Student: How does a binder grip a site where aromatic rings sit among acidic side chains? It has to cover greasy surface while leaving the polar groups nearby with partners. My target is an SH3 domain-containing protein from Breznakia, and the binder is a nanobody.

Target: MEVYVIENHDGEGKFPTFPKGSKVENIIPCKQYTYWSSGVIDGYETYIPNTYIENNCLNCDYNPTELVVKAKDCVELIKVVFDWGYVKSKHGEYGWLPFGILYMK

Starting nanobody: QVQLQESGGGLVQAGGSLRLSCAASGYTLRVRESGWYRQAPGKEREFVAAISLLDDENYADSVKGRFTISRDNAKNTVYLQMNSLKPEDTAVYYCAALKSFLLGKFYWGQGTQVTVSS

Predicted complex (target, then binder):
Amino acid sequence: MEVYVIENHDGEGKFPTFPKGSKVENIIPCKQYTYWSSGVIDGYETYIPNTYIENNCLNCDYNPTELVVKAKDCVELIKVVFDWGYVKSKHGEYGWLPFGILYMK
Amino acid sequence: QVQLQESGGGLVQAGGSLRLSCAASGYTLRVRESGWYRQAPGKEREFVAAISLLDDENYADSVKGRFTISRDNAKNTVYLQMNSLKPEDTAVYYCAALKSFLLGKFYWGQGTQVTVSS
């Protein structure tokens, strides 16, 4: 589903793709972000959707990289996980953006 | 350019109330999570309250039932109503807005001092 960005996003950091079954250590439910937990996967500190964790392991492949986008950019919306969209840029890059900055036609 | 501007801090007696405001510019509060943190002298900055784009409210255990977060989308402003204030609530209160969630980075206001006297 093609959508466009209504506000810049300065996502930084690149993560590898963590495969299904990867252990998630130091899982702490976020007090400020309902539906997410902080944790450590293969030495990387990040946040993980609560529905991606079963028995302290990932239940799917997960790459928490956020995209850098400008207002008026077009992206392909792949899925929505709680308050975040996983998208594909027109340059073929995949990543996360806040769902609230995505405008549905 | 993102700016967050807090107001409403001050000196209040224990049991009193204050209302903090955080006006945002260059950033739309309705479309991202925002909230309040505080830092007392010699302590780490700690979470107080947050409101999501879905209007879910989350509070630190120490303030539940006394503090209420709210948002006025038309004014692009988030509020913290603080009731039944205690001396341990004394801190600099910071407005926070999400910059990069998965890296744990925020935009921060300059802070507003809240002092609760016994």

Tutor: We number each chain sequentially, without an antibody numbering scheme. All structures and binding effects here are computed, and none is measured. At the start, the nanobody's CDR3 loop puts F101 and L102 against the target's W36 and Y47, while R32 in CDR1 pairs with the target's E7.

Student: What does Y107R do in the nanobody's CDR3?

Tutor: It is predicted to bind more weakly. Y107 only grazes the target's D10. Arginine might seem a natural partner for that acid, but the mutant has no reliable pose, so no salt bridge can be claimed. The tyrosine may help support the loop. We keep the starting design.

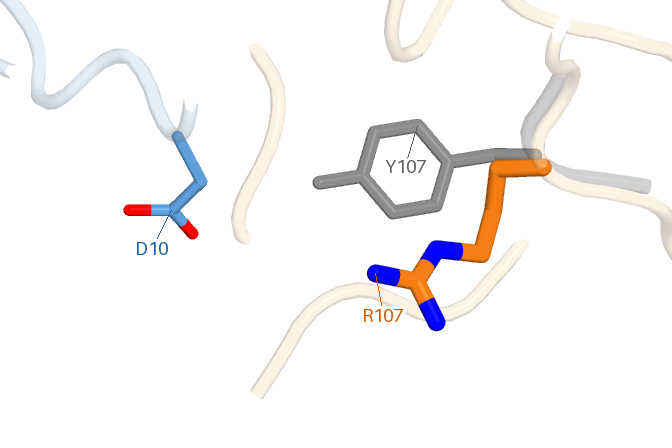
Y107R near the target's D10, with the old side chain gray, the new one orange and target residues blue. Here and below, any dashes link polar atoms that lie close in one sampled model; the text goes by what most predictions agree on, which may be fewer bonds.

Student: And L53W+F101L?

Tutor: Computed binding goes up, making this the best design so far. In CDR2, L53 hardly reaches the target's D83 and G100, whereas the broad tryptophan ring rests on F99 and G100. In CDR3, L101 keeps the phenylalanine's contacts with the target's Y33, W36, Y47 and W84, and its backbone hydrogen bond to E66. The added packing at 53 is a plausible cause, but the mutations arrive together, and both carry forward.

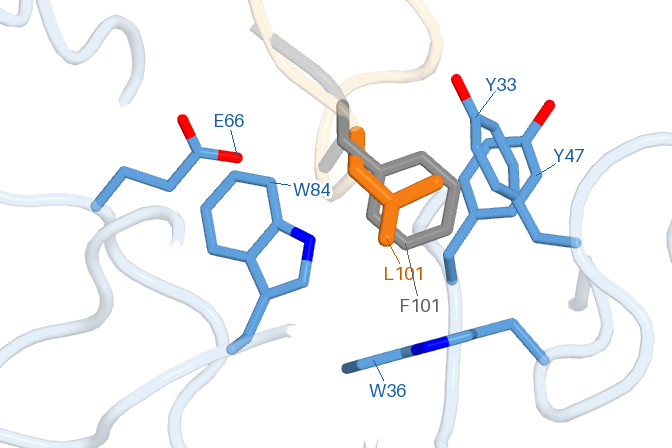
F101L among the target's Y33, W36, Y47, E66 and W84.

Student: What about L103T+F106M, both in CDR3?

Tutor: Predicted affinity is about the same. T103 still lies against the target's E12 and F15 but loses G13, and M106 only brushes Y33, where phenylalanine packed. The binder's S100 gains contact with E12. Both positions seem tolerant, but neither mutation is kept.

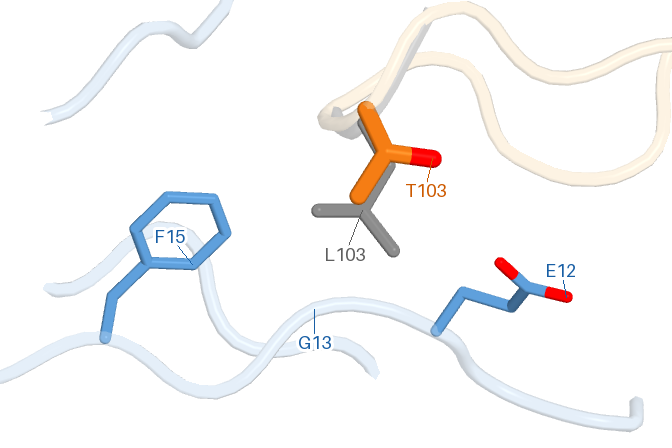
L103T beside the target's E12, G13 and F15.

Student: How does R32Y+K105N fare?

Tutor: It is predicted to bind far worse, with no dependable pose. R32 forms a salt bridge with the target's E7, hydrogen bonds to H9 and the backbone of N8, and touches I101. K105 in CDR3 pairs with the target's E12. Removing two positive charges from beside these acids probably costs a lot, though we cannot divide the blame.

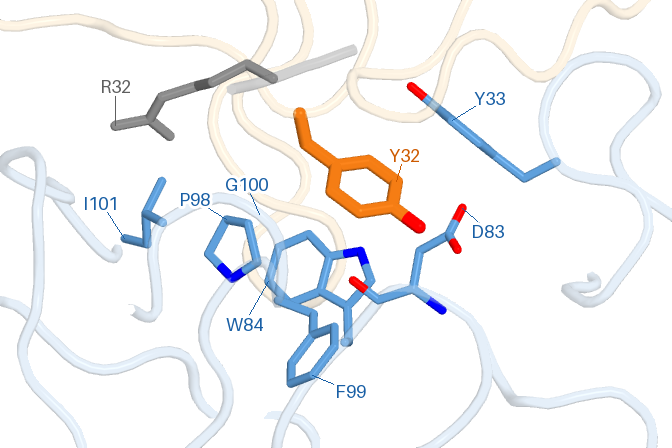
R32Y, laid onto the earlier design's pose, with the target's Y33, D83, W84 and P98 to I101.

Student: Suppose we take G104L+Y107S.

Tutor: Computed binding drops sharply, and the mutant's placement is uncertain. G104 sits at the edge of the target's Y47, and Y107 at the edge of D10, so those faint contacts explain little. Leucine could strain a loop shaped around glycine, or losing the tyrosine could unsettle it, as Y107R suggests.

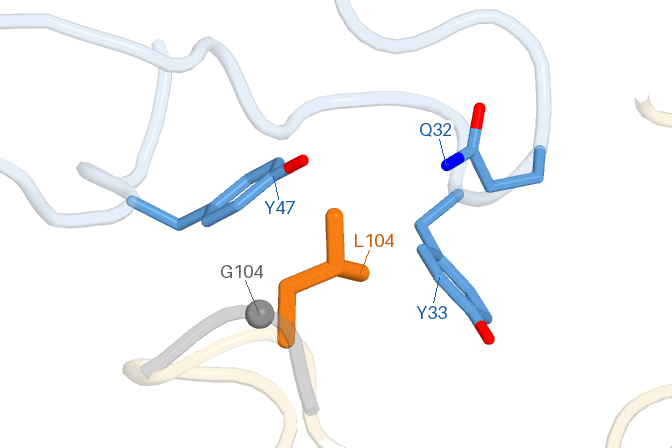
G104L near the target's Q32, Y33 and Y47.

Student: What happens with R32D+L102G?

Tutor: The pair is predicted to destabilize the complex severely, leaving no trustworthy pose. Aspartate puts a negative charge where arginine paired with the target's E7. Glycine removes the side chain that lay against the target's W36, Y47, P64, E66 and W96, and may loosen a backbone that bonds to T46 and E66. Either could be enough.

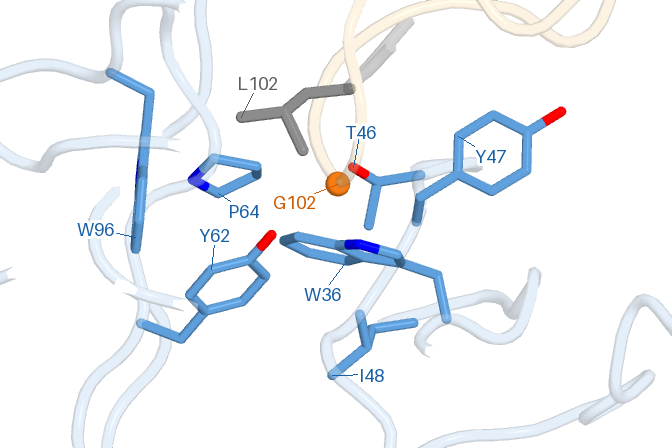
L102G with the target's W36, T46, Y47, P64 and W96.

Student: And E33A alone, in CDR1?

Tutor: Computed binding is essentially unchanged. The binder's E33 leans on the target's Y33 and sits close to D83, a like charge. Alanine keeps the ring contact and removes that pairing, so the repulsion seems minor or offset by something else. E33 stays.

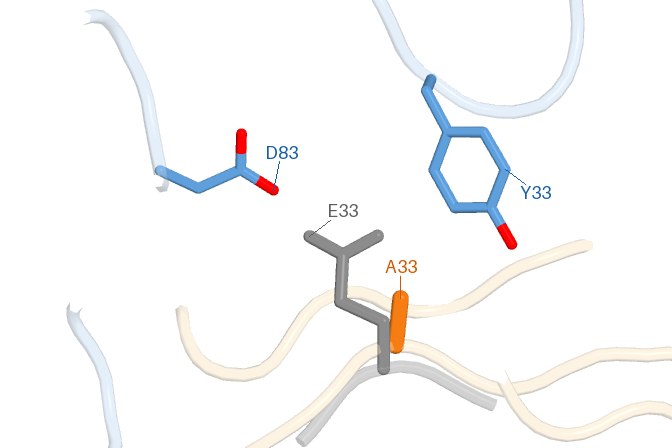
E33A beside the target's Y33 and D83.

Student: What does L102T give?

Tutor: It is predicted to bind more tightly and becomes the best design so far. Threonine gives up leucine's packing on the target's W36, Y47 and W96, and the neighboring L101 slips off Y47. But T102 keeps the backbone bonds to T46 and E66, stays against P64 and E66, and adds hydrogen bonds to E66 and the backbone of P64. A hydroxyl that satisfies these polar groups appears to be worth more than the lost hydrophobic contact.

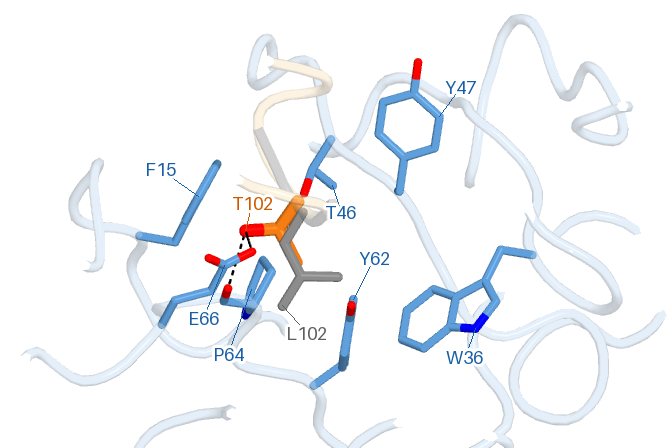
L102T among the target's W36, T46, Y47, P64 and E66.

Student: Then what of K99R+T102S?

Tutor: Predicted affinity holds about level. Serine makes the same hydrogen bonds as threonine and also touches the target's F15, while the binder's L101 regains Y47. In CDR3, R99 keeps lysine's salt bridge to the target's E12 but loses the packing against it. This fits the idea that the hydroxyl matters at 102. We stay with K99 and T102.

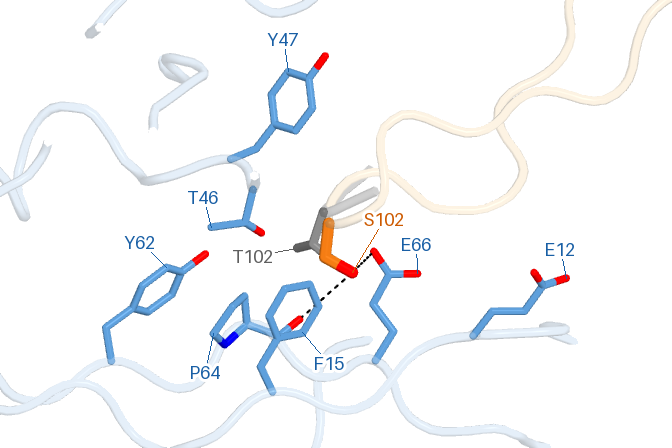
T102S with the target's F15, T46, P64 and E66.

Student: How about G26Y+L98F?

Tutor: This mutant is predicted to bind much more weakly, and no convincing pose emerges. G26 in CDR1 just skims the target's E7, while L98 in CDR3 rests on Y33. A ring at 98 may be too bulky for that space, or tyrosine may distort CDR1 where it had a flexible glycine.

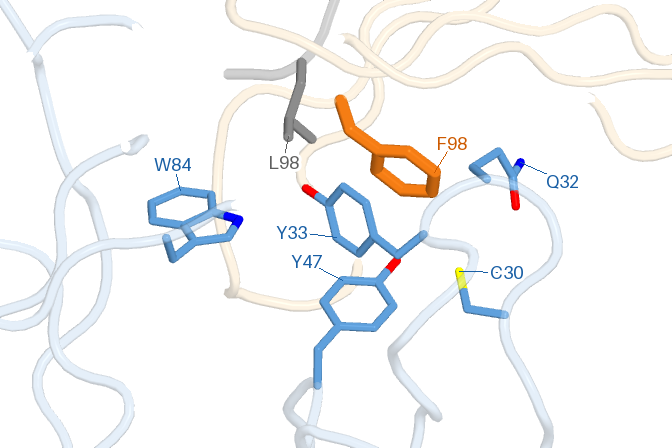
L98F near the target's Q32, Y33, Y47 and W84.

Student: And L98Y+T102I?

Tutor: Predicted affinity is far lower, again without a settled pose. Tyrosine could crowd the spot where leucine meets the target's Y33. Isoleucine is branched like threonine but has no hydroxyl to offer E66 or the backbone of P64. Both explanations remain open.

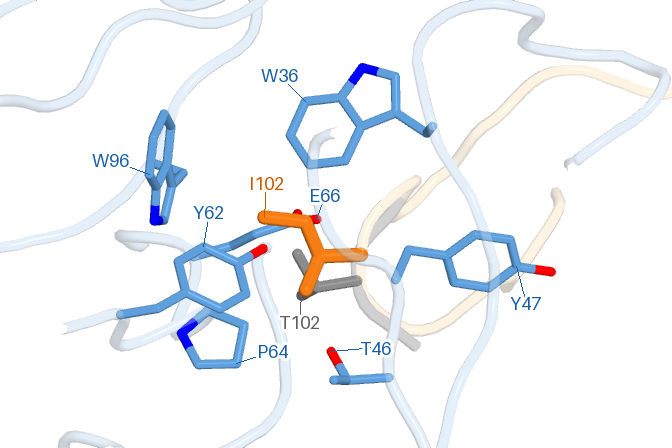
T102I among the target's W36, T46, Y47, P64 and E66.

Student: What if the pair is T102I+G104Y?

Tutor: It is predicted to bind worse. I102 packs against the target's F15, P64 and E66, but of its hydrogen bonds only the backbone one to E66 survives. Y104 bonds to the target's Q32 and lies against Q32, Y33 and Y47, while the binder's N58 and L101 pick up Q32 and Y47. Despite all that new contact the design loses ground, plausibly through the missing hydroxyl at 102. Since I102 allows a pose here, L98Y looks more suspect in the previous mutant.

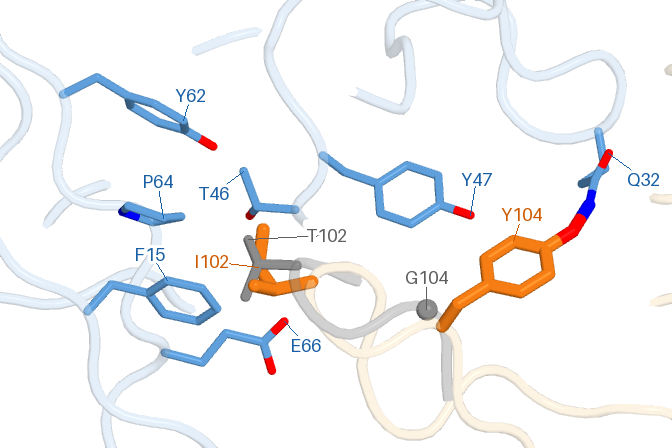
T102I+G104Y with the target's F15, Q32, Y47, P64 and E66.

Student: What comes of D56E+F106I?

Tutor: The pair is predicted to stabilize the complex, and both join the best design so far. In CDR2, D56 has no lasting contact, and the longer glutamate just reaches the target's T34. I106 has less contact with the target's Y33 than phenylalanine did, while the binder's L101 settles back onto Y47. A small shift in CDR3 may help, but these contacts do not clearly explain the gain.

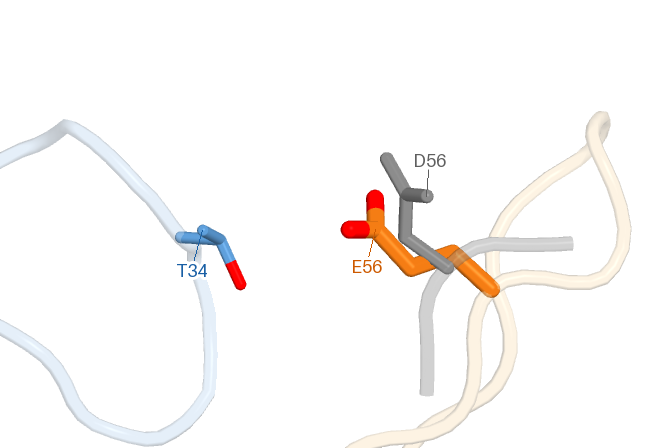
D56E near the target's T34.

Student: What about L98F+S100F?

Tutor: Computed binding falls steeply, and the pose cannot be trusted. S100 in CDR3 hydrogen bonds to the target's E66, which phenylalanine cannot do. L98 again trades its fit against the target's Y33 for a ring. Every mutant with an aromatic residue at 98 has fared badly, which suggests crowding, although each also carries another mutation.

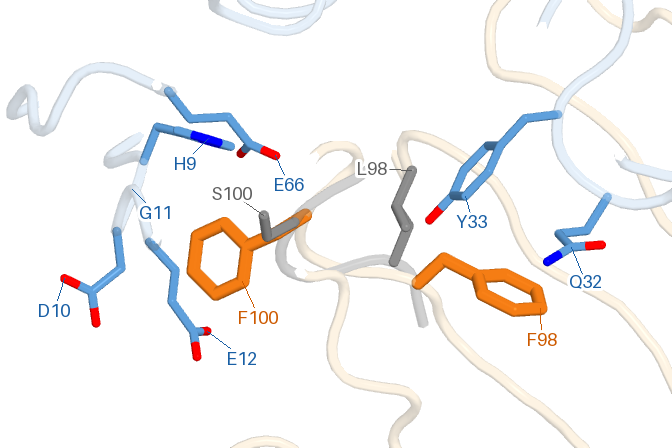
L98F+S100F with the target's H9, D10, E12, Y33 and E66.

Student: And R32K, which keeps the charge?

Tutor: It is predicted to bind far more weakly, with no reliable pose. Arginine's flat guanidinium group donates hydrogen bonds in several directions, serving the target's E7, H9 and N8 backbone together. Lysine's single amino group probably cannot span them. This mutation stands alone, so it is good evidence that charge is not enough at 32.

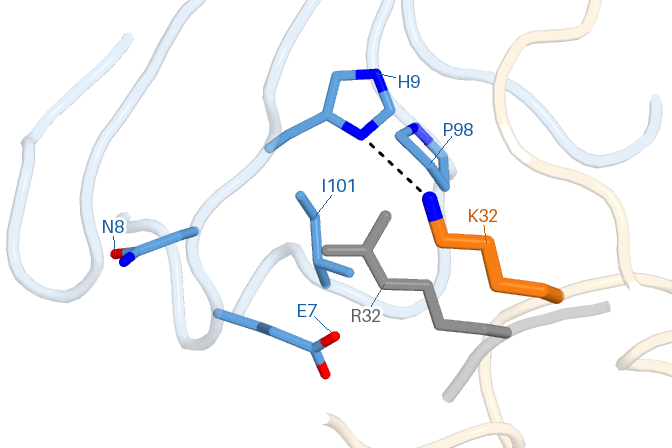
R32K beside the target's E7, N8 and H9.

Student: How does S34I+G104F turn out?

Tutor: Predicted affinity is higher, and this is now the best design so far. F104 lays a ring against the target's Y47, which glycine scarcely reached. Position 34 in CDR1 has no steady target contact as serine or isoleucine, so any effect is probably indirect. The binder's V31 also gains the target's I6, and its framework Y37 bonds to Q32. The ring contact is an appealing cause, but it is not isolated. Evidently 104 can take bulk, so the earlier losses with leucine and tyrosine may owe much to their partner mutations.

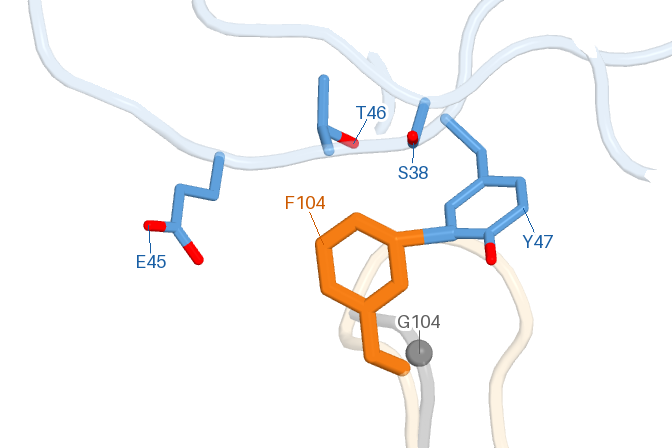
G104F near the target's E45, T46 and Y47.

Student: What does E33A+K99R do now?

Tutor: It is predicted to destabilize the complex greatly, and no firm pose is found. Before the change, E33 rests on the target's Y33 near D83, and K99 pairs with E12. Each mutation appeared earlier in a mutant with little change, so the contacts offer no clear reason. The combination, or the mutations adopted since, may leave less room to adjust.

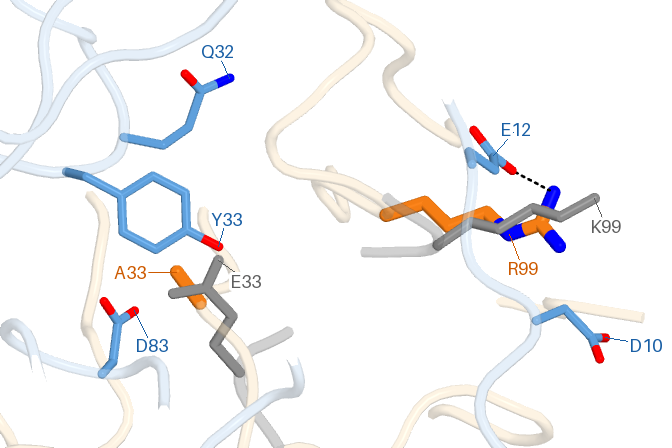
E33A+K99R with the target's D10, E12, Y33 and D83.

Student: And S52T+K99R?

Tutor: This one is predicted to bind much worse, although it keeps a pose. Residue 52 in CDR2 makes no steady target contact either way. R99 retains the salt bridge to the target's E12, packs on D10 and bonds to its backbone, and the binder's R32 gains packing on E7. Those added contacts do not explain the loss. K99R is common to both recent setbacks, so it may suit this version of the loop poorly. Neither mutation is kept.

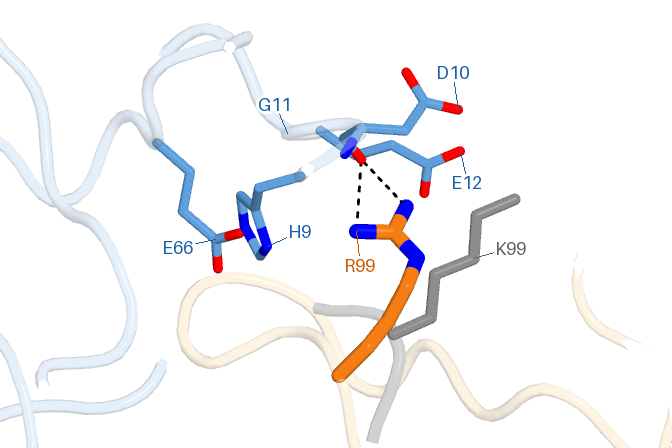
K99R beside the target's D10 and E12.

Student: Which design comes out on top?

Tutor: The one carrying S34I+L53W+D56E+F101L+L102T+G104F+F106I. It is predicted to bind far better than the start, with moderate confidence in its interface.

Final nanobody: QVQLQESGGGLVQAGGSLRLSCAASGYTLRVREIGWYRQAPGKEREFVAAISWLDEENYADSVKGRFTISRDNAKNTVYLQMNSLKPEDTAVYYCAALKSLTLFKIYWGQGTQVTVSS

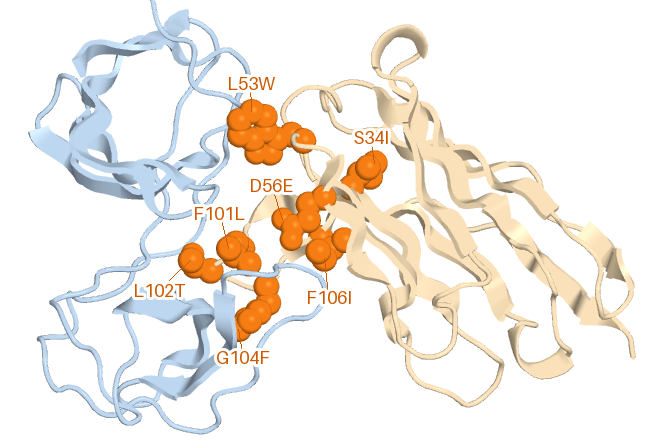
The final complex, with the target pale blue, the binder pale orange and the side chains that differ from the start as orange spheres.

Student: So what does this target want from a binder?

Tutor: The predictions favor hydrophobic side chains on its rings: the binder's L101 among the target's Y33, W36, Y47 and W84, L98 on Y33, F104 on Y47 and W53 on F99 and G100. Beside that patch they favor precise polar partners. The binder needs arginine at 32 for the target's E7 and N8, and does best with a small hydroxyl side chain at 102 for E66 and the P64 backbone. S100 also bonds to E66, and K99 pairs with E12. Around the rim, the binder's T28, Y37, E56, N58 and D61 meet the target's E7, Q32, Y35, T34 and K31, respectively.

They argue against replacing R32, even with lysine, or putting arginine at 107. With less certainty, because the mutations come in pairs, they also disfavor rings at 98 or 100, glycine or isoleucine at 102, and arginine at 99 in the final loop.